# Interface edits in a minibinder against a DUF1329 protein

The target was a DUF1329 domain-containing protein from Myxococcota.

Target sequence: MEKSVHASPANAAHPFAGVRFEDVIHMPKGELDRVMEVGATPARDALAGWEFKGYNPPVFARVLGFQKFIKGFFVDGGGKLAGYNLFVERPRGGPKAPWVPKKGGGAETRHGFYDVETPRGRYADYPNAVLLNYGSGRNAALNPEARIRDFLVQVDPANPDLYLGKAFLDLGVGRVFSNFFVLERLHPAPTR

Starting binder sequence: DDDFEKFVKELKKFKKKSSKKERISFFGGMAFLRAVAKGDIDLENDFDDESVKSIKKAIKKLKEKFGIDFSEEEKKEMIKEAKKEFNKIKKNN

Backbone model:
């Protein structure tokens, strides 16, 4: 019989320790903002080579009209961490139904590419986050996806499978908050 | 809600300040992404009359939800842009 009391609650008292995907998708905005402020920096190795199921809390569905998607991360030929999005089957099917990528999720179905960057300049709001920069040249400049800027944090420092994103649209002279989204590890990305 | 009102206000400012090409590409692309994400456009099908209806529905939602309207010529150009995006994704099959 193993002893499971060796870890002290006081030493593991991160505000969001033990928080699960199901908890985050129901958090009110104030609590989501707190997660962004105190979340851990996502590790490059925890992201690279994986796909994550994505969920937009319902309050923001009015912008894009969907709840579910997949994000994937890879290291490009120059050694830079980058990523993409996939559309899913039944994107309004709720969080208990599986995330099934359209057309098997092969590389040809990827869209909304981004570079993973250290937040800086006008996007230094969350120095603990990484920035998913869709405007770094992987999308056509006039493509609306090129205006997306996501801050991404790891919710619980002990859980490298769960992340919170805070999305903005960069409109040139200003930016506007768009939505939060939640990621949870799904499976290894297909080999390219 | 306050965040939604700010979002709408900024989109309206962007519409006013953007060039015609930028406006058509941005809002046409938004309509396309919405239609695909909702499942109203199936990437396995051809871009047909049902696809056009889905884009028109998405454009109508921009007017209904955000008060952002377009001329009939602009709507036609937005549908053309949505078809370009559809064909780009389909060619990558």
């Amino acid at each position: 019989m193993e002893k499971s009391v060796h870890a002290s609650p006081a030493n593991a008292a991160h505000p969001f320790a033990g928080v699960r995907f199901e908890d985050v998708i129901h958090m009110p905005k104030g609590e989501l903002d707190r997660v962004m402020e105190v979340g851990a920096t996502p590790a490059r190795d925890a992201l690279a080579g994986w796909e994550f199921k994505g969920y937009n809390p319902p309050v923001f569905a009015r912008v894009l009209g969907f709840q579910k998607f997949i994000k994937g991360f890879f290291v490009d030929g120059g050694g830079k961490l980058a990523g993409y999005n996939l559309f899913v089957e039944r994107p309004r099917g709720g969080p208990k139904a599986p995330w099934v990528p359209k057309k098997g999720g092969g590389a040809e179905t990827r869209h909304g590419f981004y570079d993973v960057e250290t937040p800086r300049g006008r996007y230094a709001d969350y120095p603990n986050a990484v920035l998913l920069n869709y405007g770094s040249g992987r999308n056509a400049a006039l493509n609306p996806e090129a205006r997306i800027r996501d801050f991404l944090v790891q919710v619980d420092p002990a859980n490298p499978d769960l992340y919170l994103g805070k999305a903005f649209l960069d409109l040139g002279v200003g930016r506007v908050f768009s939505n939060f989204f939640v990621l949870e590890r799904l499976h290894p990305a297909p080999t390219r | 809600d306050d965040d939604f009102e700010k979002f709408v206000k900024e989109l309206k400012k962007f519409k006013k300040k953007s060039s015609k090409k930028e406006r058509i590409s941005f809002f046409g692309g938004m309509a396309f992404l919405r239609a695909v994400a909702k499942g109203d456009i199936d990437l396995e099908n051809d871009f047909d009359d049902e696809s056009v209806k889905s884009i028109k529905k998405a454009i109508k939602k921009l007017k209904e939800k955000f008060g952002i309207d377009f001329s009939e010529e602009e709507k036609k150009e937005m549908i053309k842009e949505a078809k370009k995006e559809f064909n780009k994704i389909k060619k990558n099959n």

Nothing was measured experimentally; all structures and binding effects were computed predictions.

## Helix 1 and its partner, helix 2

The first variant changed F to L at position 14 in binder helix 1, where the ring had rested against target R147 and L171. The edit produced far weaker predicted binding than in the starting design, which remained the parent. No reliable complex was modelled, suggesting that leucine could not replace a broad aromatic face against these side chains.

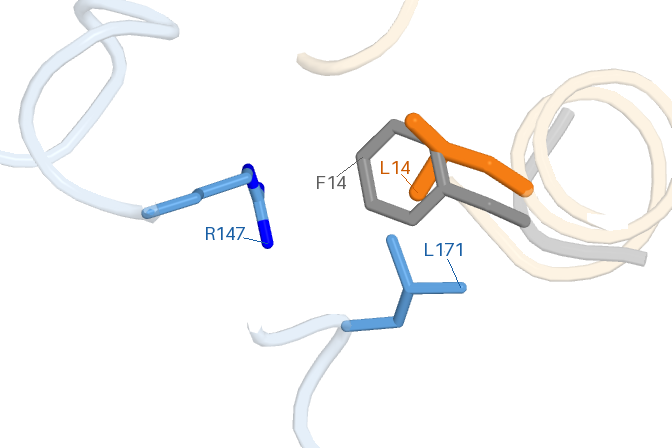
F to L at position 14 beside target R147 and L171, with the old side chain gray, the new one orange and target residues blue. Throughout, dashed lines are the polar contacts of just the one model drawn; the text counts only contacts that most of the models share.

The next variant combined F to V at position 7 with S to W at position 25, in helix 2. Binder F7 had contacted target V63, L169, V176 and S178, while S25 had touched target L142 and hydrogen-bonded to its backbone. With both edits, the complex was predicted to be far less stable, and neither was kept. The binder could not be placed reliably, leaving the responsible edit unknown.

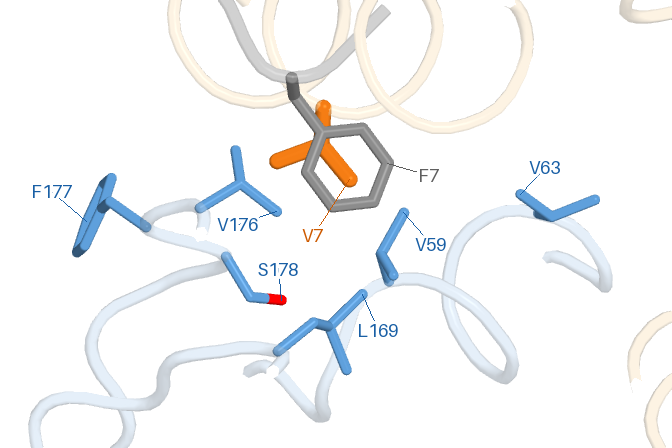
F to V at position 7, with target V63, L169, V176 and S178.

F to L at position 7, facing the same patch, came with K to S at position 38, where lysine had lain against target G65 and near R92. This variant was a better predicted binder and became the parent. Binder L7 retained contact with target V176, and S38 only grazed the surface. Binder R34 and K65 gained hydrogen bonds to the target backbone at V63 and R62 respectively, although F4 left target R62. Relief of repulsion from R92 may have helped, but neither edit was tested alone.

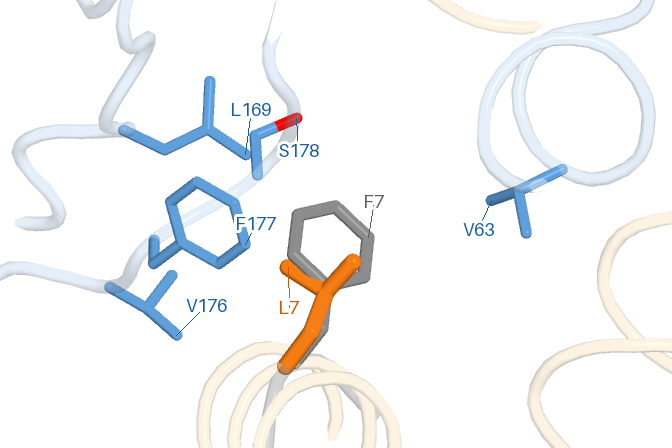
F to L at position 7, with target V63, L169, V176 and S178.

## Helices 2 and 3 at the target's helical patches

F to L at position 26 replaced a ring lying against target P144 and R147. The prediction classed this edit as strongly affinity-reducing, and it was discarded. Leucine only brushed those residues and target L171, and binder K65 lost its hydrogen bond. The smaller side chain probably left this site underfilled.

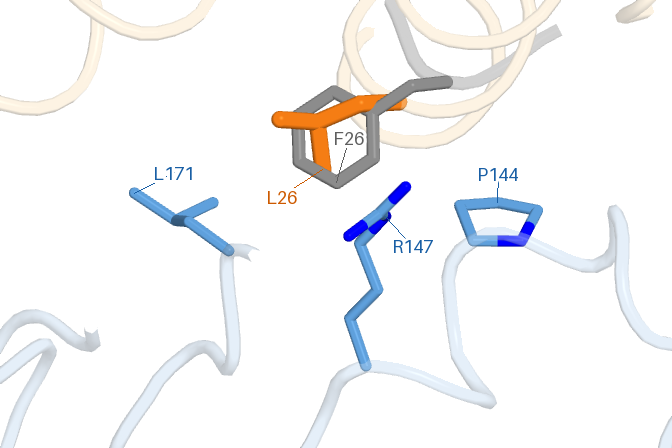
F to L at position 26, with target P144, R147 and L171.

R to K at position 34 altered a residue that had hydrogen-bonded to the backbone of target V63 and L64. The result was weaker predicted binding, so the parent stood. Lysine lay against target L64, near the like charge of R92, without those bonds, and binder K65 also lost its bond. Arginine's branched, donor-rich tip plausibly suited the backbone carbonyls better than a single amine.

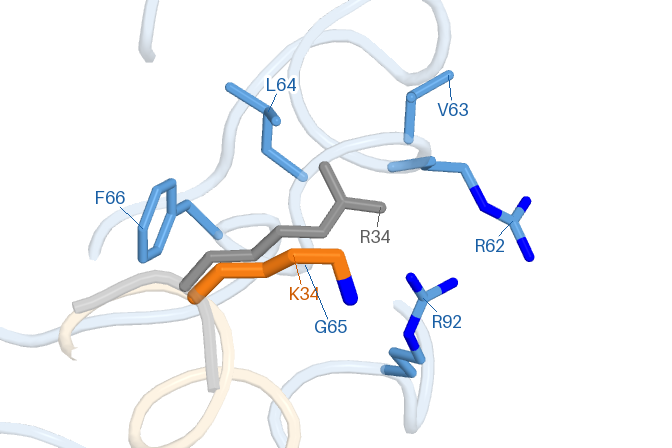
R to K at position 34, with target V63, L64 and R92.

L to M at position 11 accompanied F to W at position 66, in helix 3. Binder L11 had skimmed target L169 and L171, and binder F66 had contacted target V63. The edited complex was expected to be less stable, and the pair was dropped. M11 grazed only target L169, while W66 stayed against V63. The K65 bond disappeared again, a possible cause that could not be assigned to either edit.

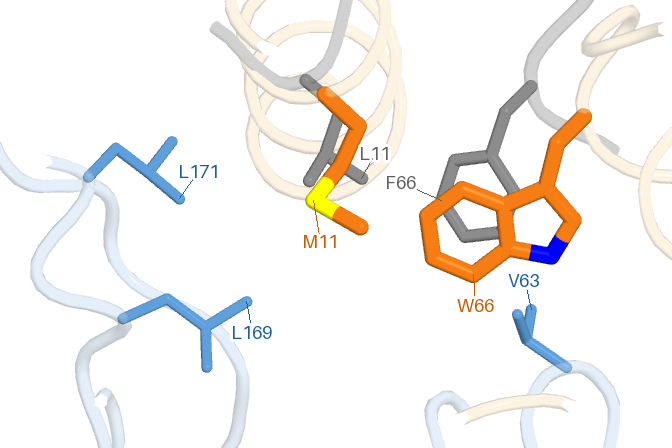
F to W at position 66 and L to M at position 11, with target V63, L169 and L171.

## Helix 1 and the binder's C-terminus

F to K at position 14 was paired with N to R at position 93. Binder F14 had covered target R147 and L171, and N93 had touched target E108. The variant was a far worse predicted binder than the parent and was set aside. It gave no dependable complex. Given the earlier leucine result, losing the ring was a likely cause, perhaps compounded by positive charge beside R147, though R93 could have contributed.

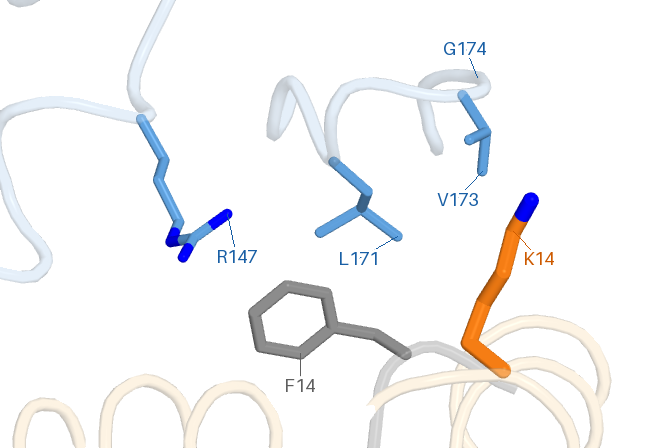
F to K at position 14, with target R147 and L171.

D to V at position 3 came with N to W at position 93. Binder D3 had touched target F177 and formed a salt bridge with K29, while N93 had met target E108. The pair was classed as roughly affinity-neutral in the prediction and was not adopted. V3 kept both neighbours without the bridge, and W93 reached target K103 and T109. Binder F4 gained target V59 and F60, but R34 lost its bond to V63. Gains and losses may have cancelled.

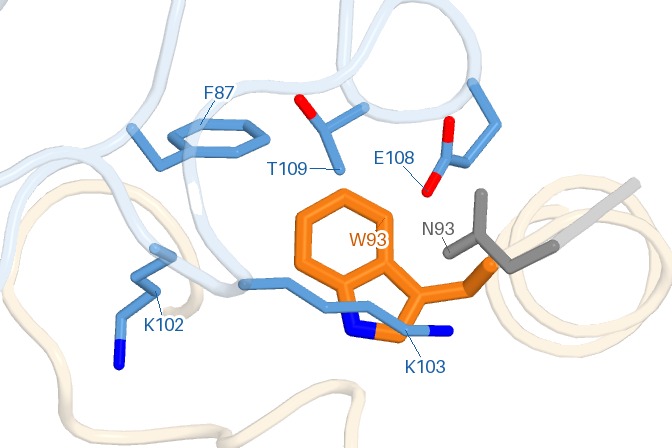
N to W at position 93, with target K103, E108 and T109.

K to W at position 6 replaced a residue that had only brushed target V176. This produced far weaker predicted binding, and lysine was retained. No reliable bound arrangement emerged. The faint original contact did not explain the loss, although the bulky indole may have crowded the neighbouring target strand.

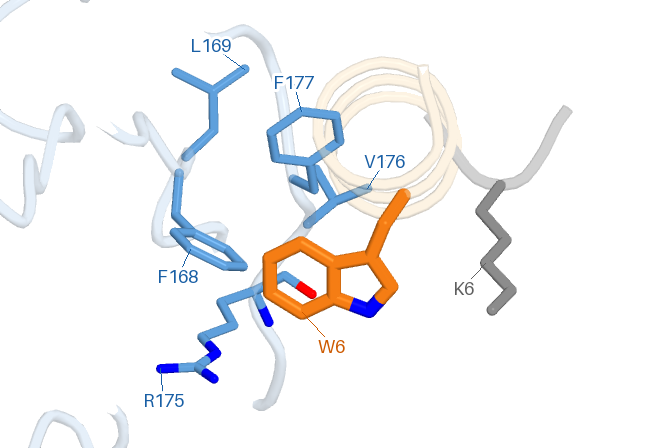
K to W at position 6, overlaid on the parent's pose, with target R175, V176 and F177.

## The helical face and the loop after helix 2

M to F at position 30 was combined with L to P at position 43. Binder M30 had grazed target P144, and loop residue L43 had rested on target F87. With these edits the modelled complex was less stable, and the parent was kept. F30 reached target V63 and binder F4 regained R62, but P43 merely skimmed target K103 and the K65 bond was lost. The new packing apparently did not offset the losses.

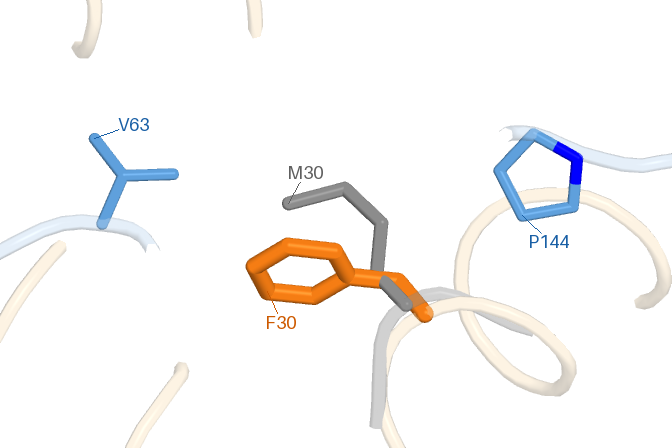
M to F at position 30, with target V63 and P144.

F to D at position 26 came with R to K at position 34, altering both the ring against target P144 and R147 and the donor to the target backbone at V63 and L64. This variant was predicted to bind far worse than the parent and was rejected. It could not be positioned confidently. Because the lysine edit alone had cost less, aspartate probably added harm by removing nonpolar surface, despite its charge complementing R147.

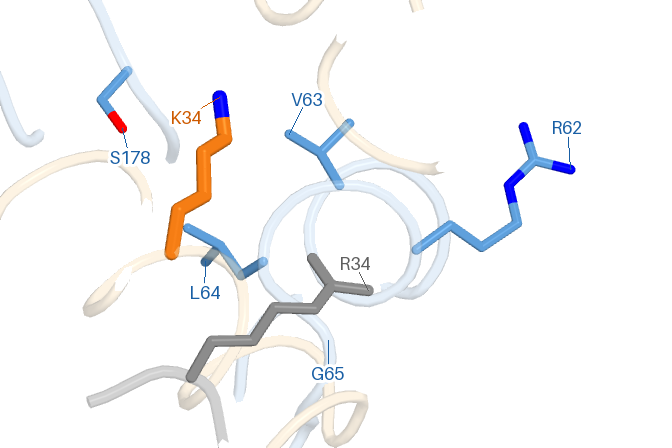
R to K at position 34, overlaid on the parent's pose, with target V63 and L64.

L to F at position 7 was joined by L to V at position 43; the leucines had contacted target V176 and F87 respectively. The computed classification was affinity-reducing, and both leucines stayed. F7 spread across target V59, L169, V176 and S178, and binder D42 gained a salt bridge with target K103. However, V43 made no steady contact and the K65 bond vanished, losses that may have outweighed those gains.

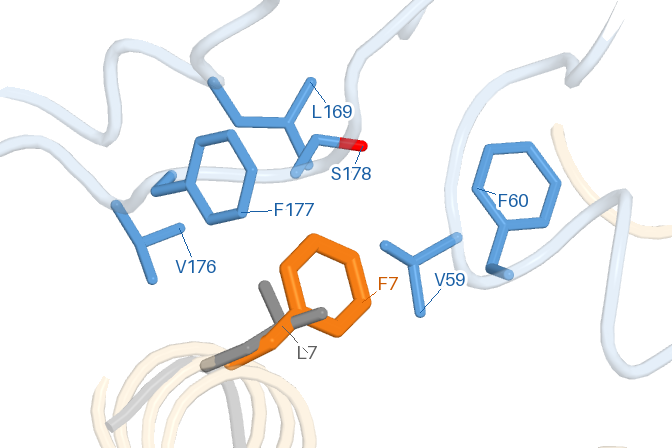
L to F at position 7, with target V59, L169, V176 and S178.

## Around the target loops at L142 and K103

S to K at position 25 replaced the serine that had touched target L142 and bonded to its backbone. The edit produced tighter predicted binding, and this variant became the parent. K25 lay against L142 without the hydrogen bond, while binder F26 gained target L171 and N93 gained target T109. Lysine's long, flexible chain may have suited the leucine and let the binder settle more favorably.

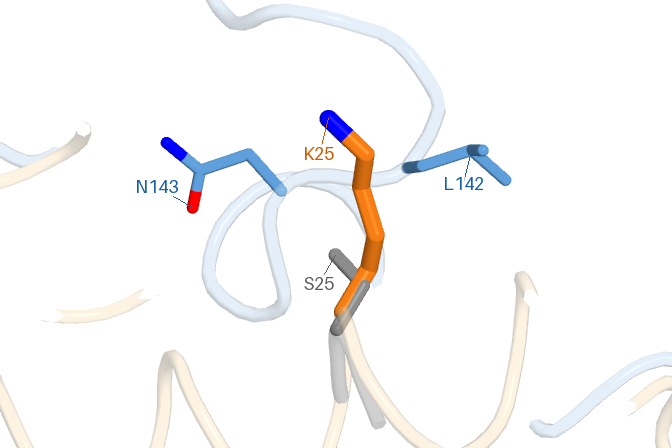
S to K at position 25, with target L142 and N143.

F to H at position 4 accompanied E to T at position 22. Binder F4 had contacted target V63, whereas E22 had only grazed target L142 and R147. The resulting complex was predicted to be far less stable, and neither edit was carried forward. H4 had no steady partner, T22 remained marginal, and the newly gained F26 and N93 contacts disappeared. Lost hydrophobic contact at position 4 and lost negative charge near R147 were both plausible causes.

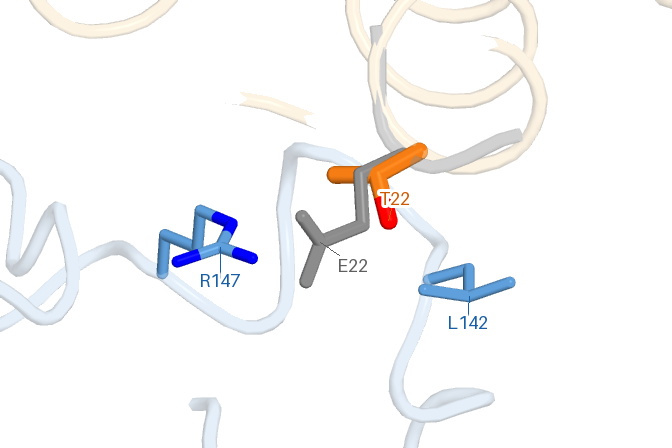
E to T at position 22, with target L142 and R147.

L to Y at position 11 was paired with E to Y at position 44. Binder L11 had skimmed target L169 and L171, and E44 had lain against target K103 and G104. The variant was a far worse predicted binder than the parent and was discarded. Without a reliable complex, crowding at position 11 could not be distinguished from the loss of an acid near K103.

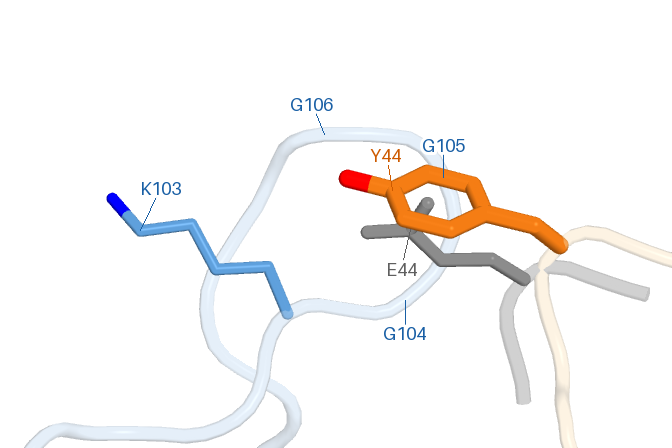
E to Y at position 44, overlaid on the parent's pose, with target K103 and G104.

## The whole interface

The best design carried F to L at position 7, S to K at position 25 and K to S at position 38. Its interface was confidently modelled, and its predicted binding was far better than that of the starting design.

Final binder sequence: DDDFEKLVKELKKFKKKSSKKERIKFFGGMAFLRAVASGDIDLENDFDDESVKSIKKAIKKLKEKFGIDFSEEEKKEMIKEAKKEFNKIKKNN

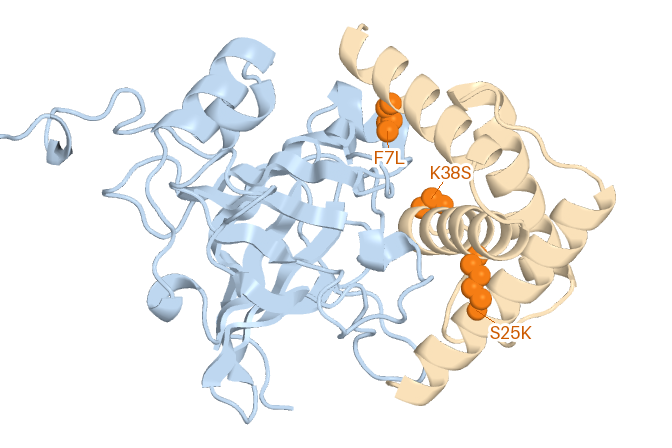
The final complex, with the target pale blue, the binder pale orange and side chains differing from the start as orange spheres.

The predictions favored phenylalanine at binder positions 14 and 26, against the target's P144, R147 and L171 patch, and lysine over serine at position 25 beside target L142. They also favored R34 and K65 as hydrogen-bond donors to the target backbone around R62 and V63, although K65 was never edited. Paired edits gave less certain support for hydrophobic F4 on target V63, leucine at positions 7 and 43 on target V176 and F87, and a small neutral residue at position 38 near target R92. The changes to avoid, according to the predictions, were smaller or charged replacements at positions 14 and 26, lysine at position 34 and tryptophan at position 6.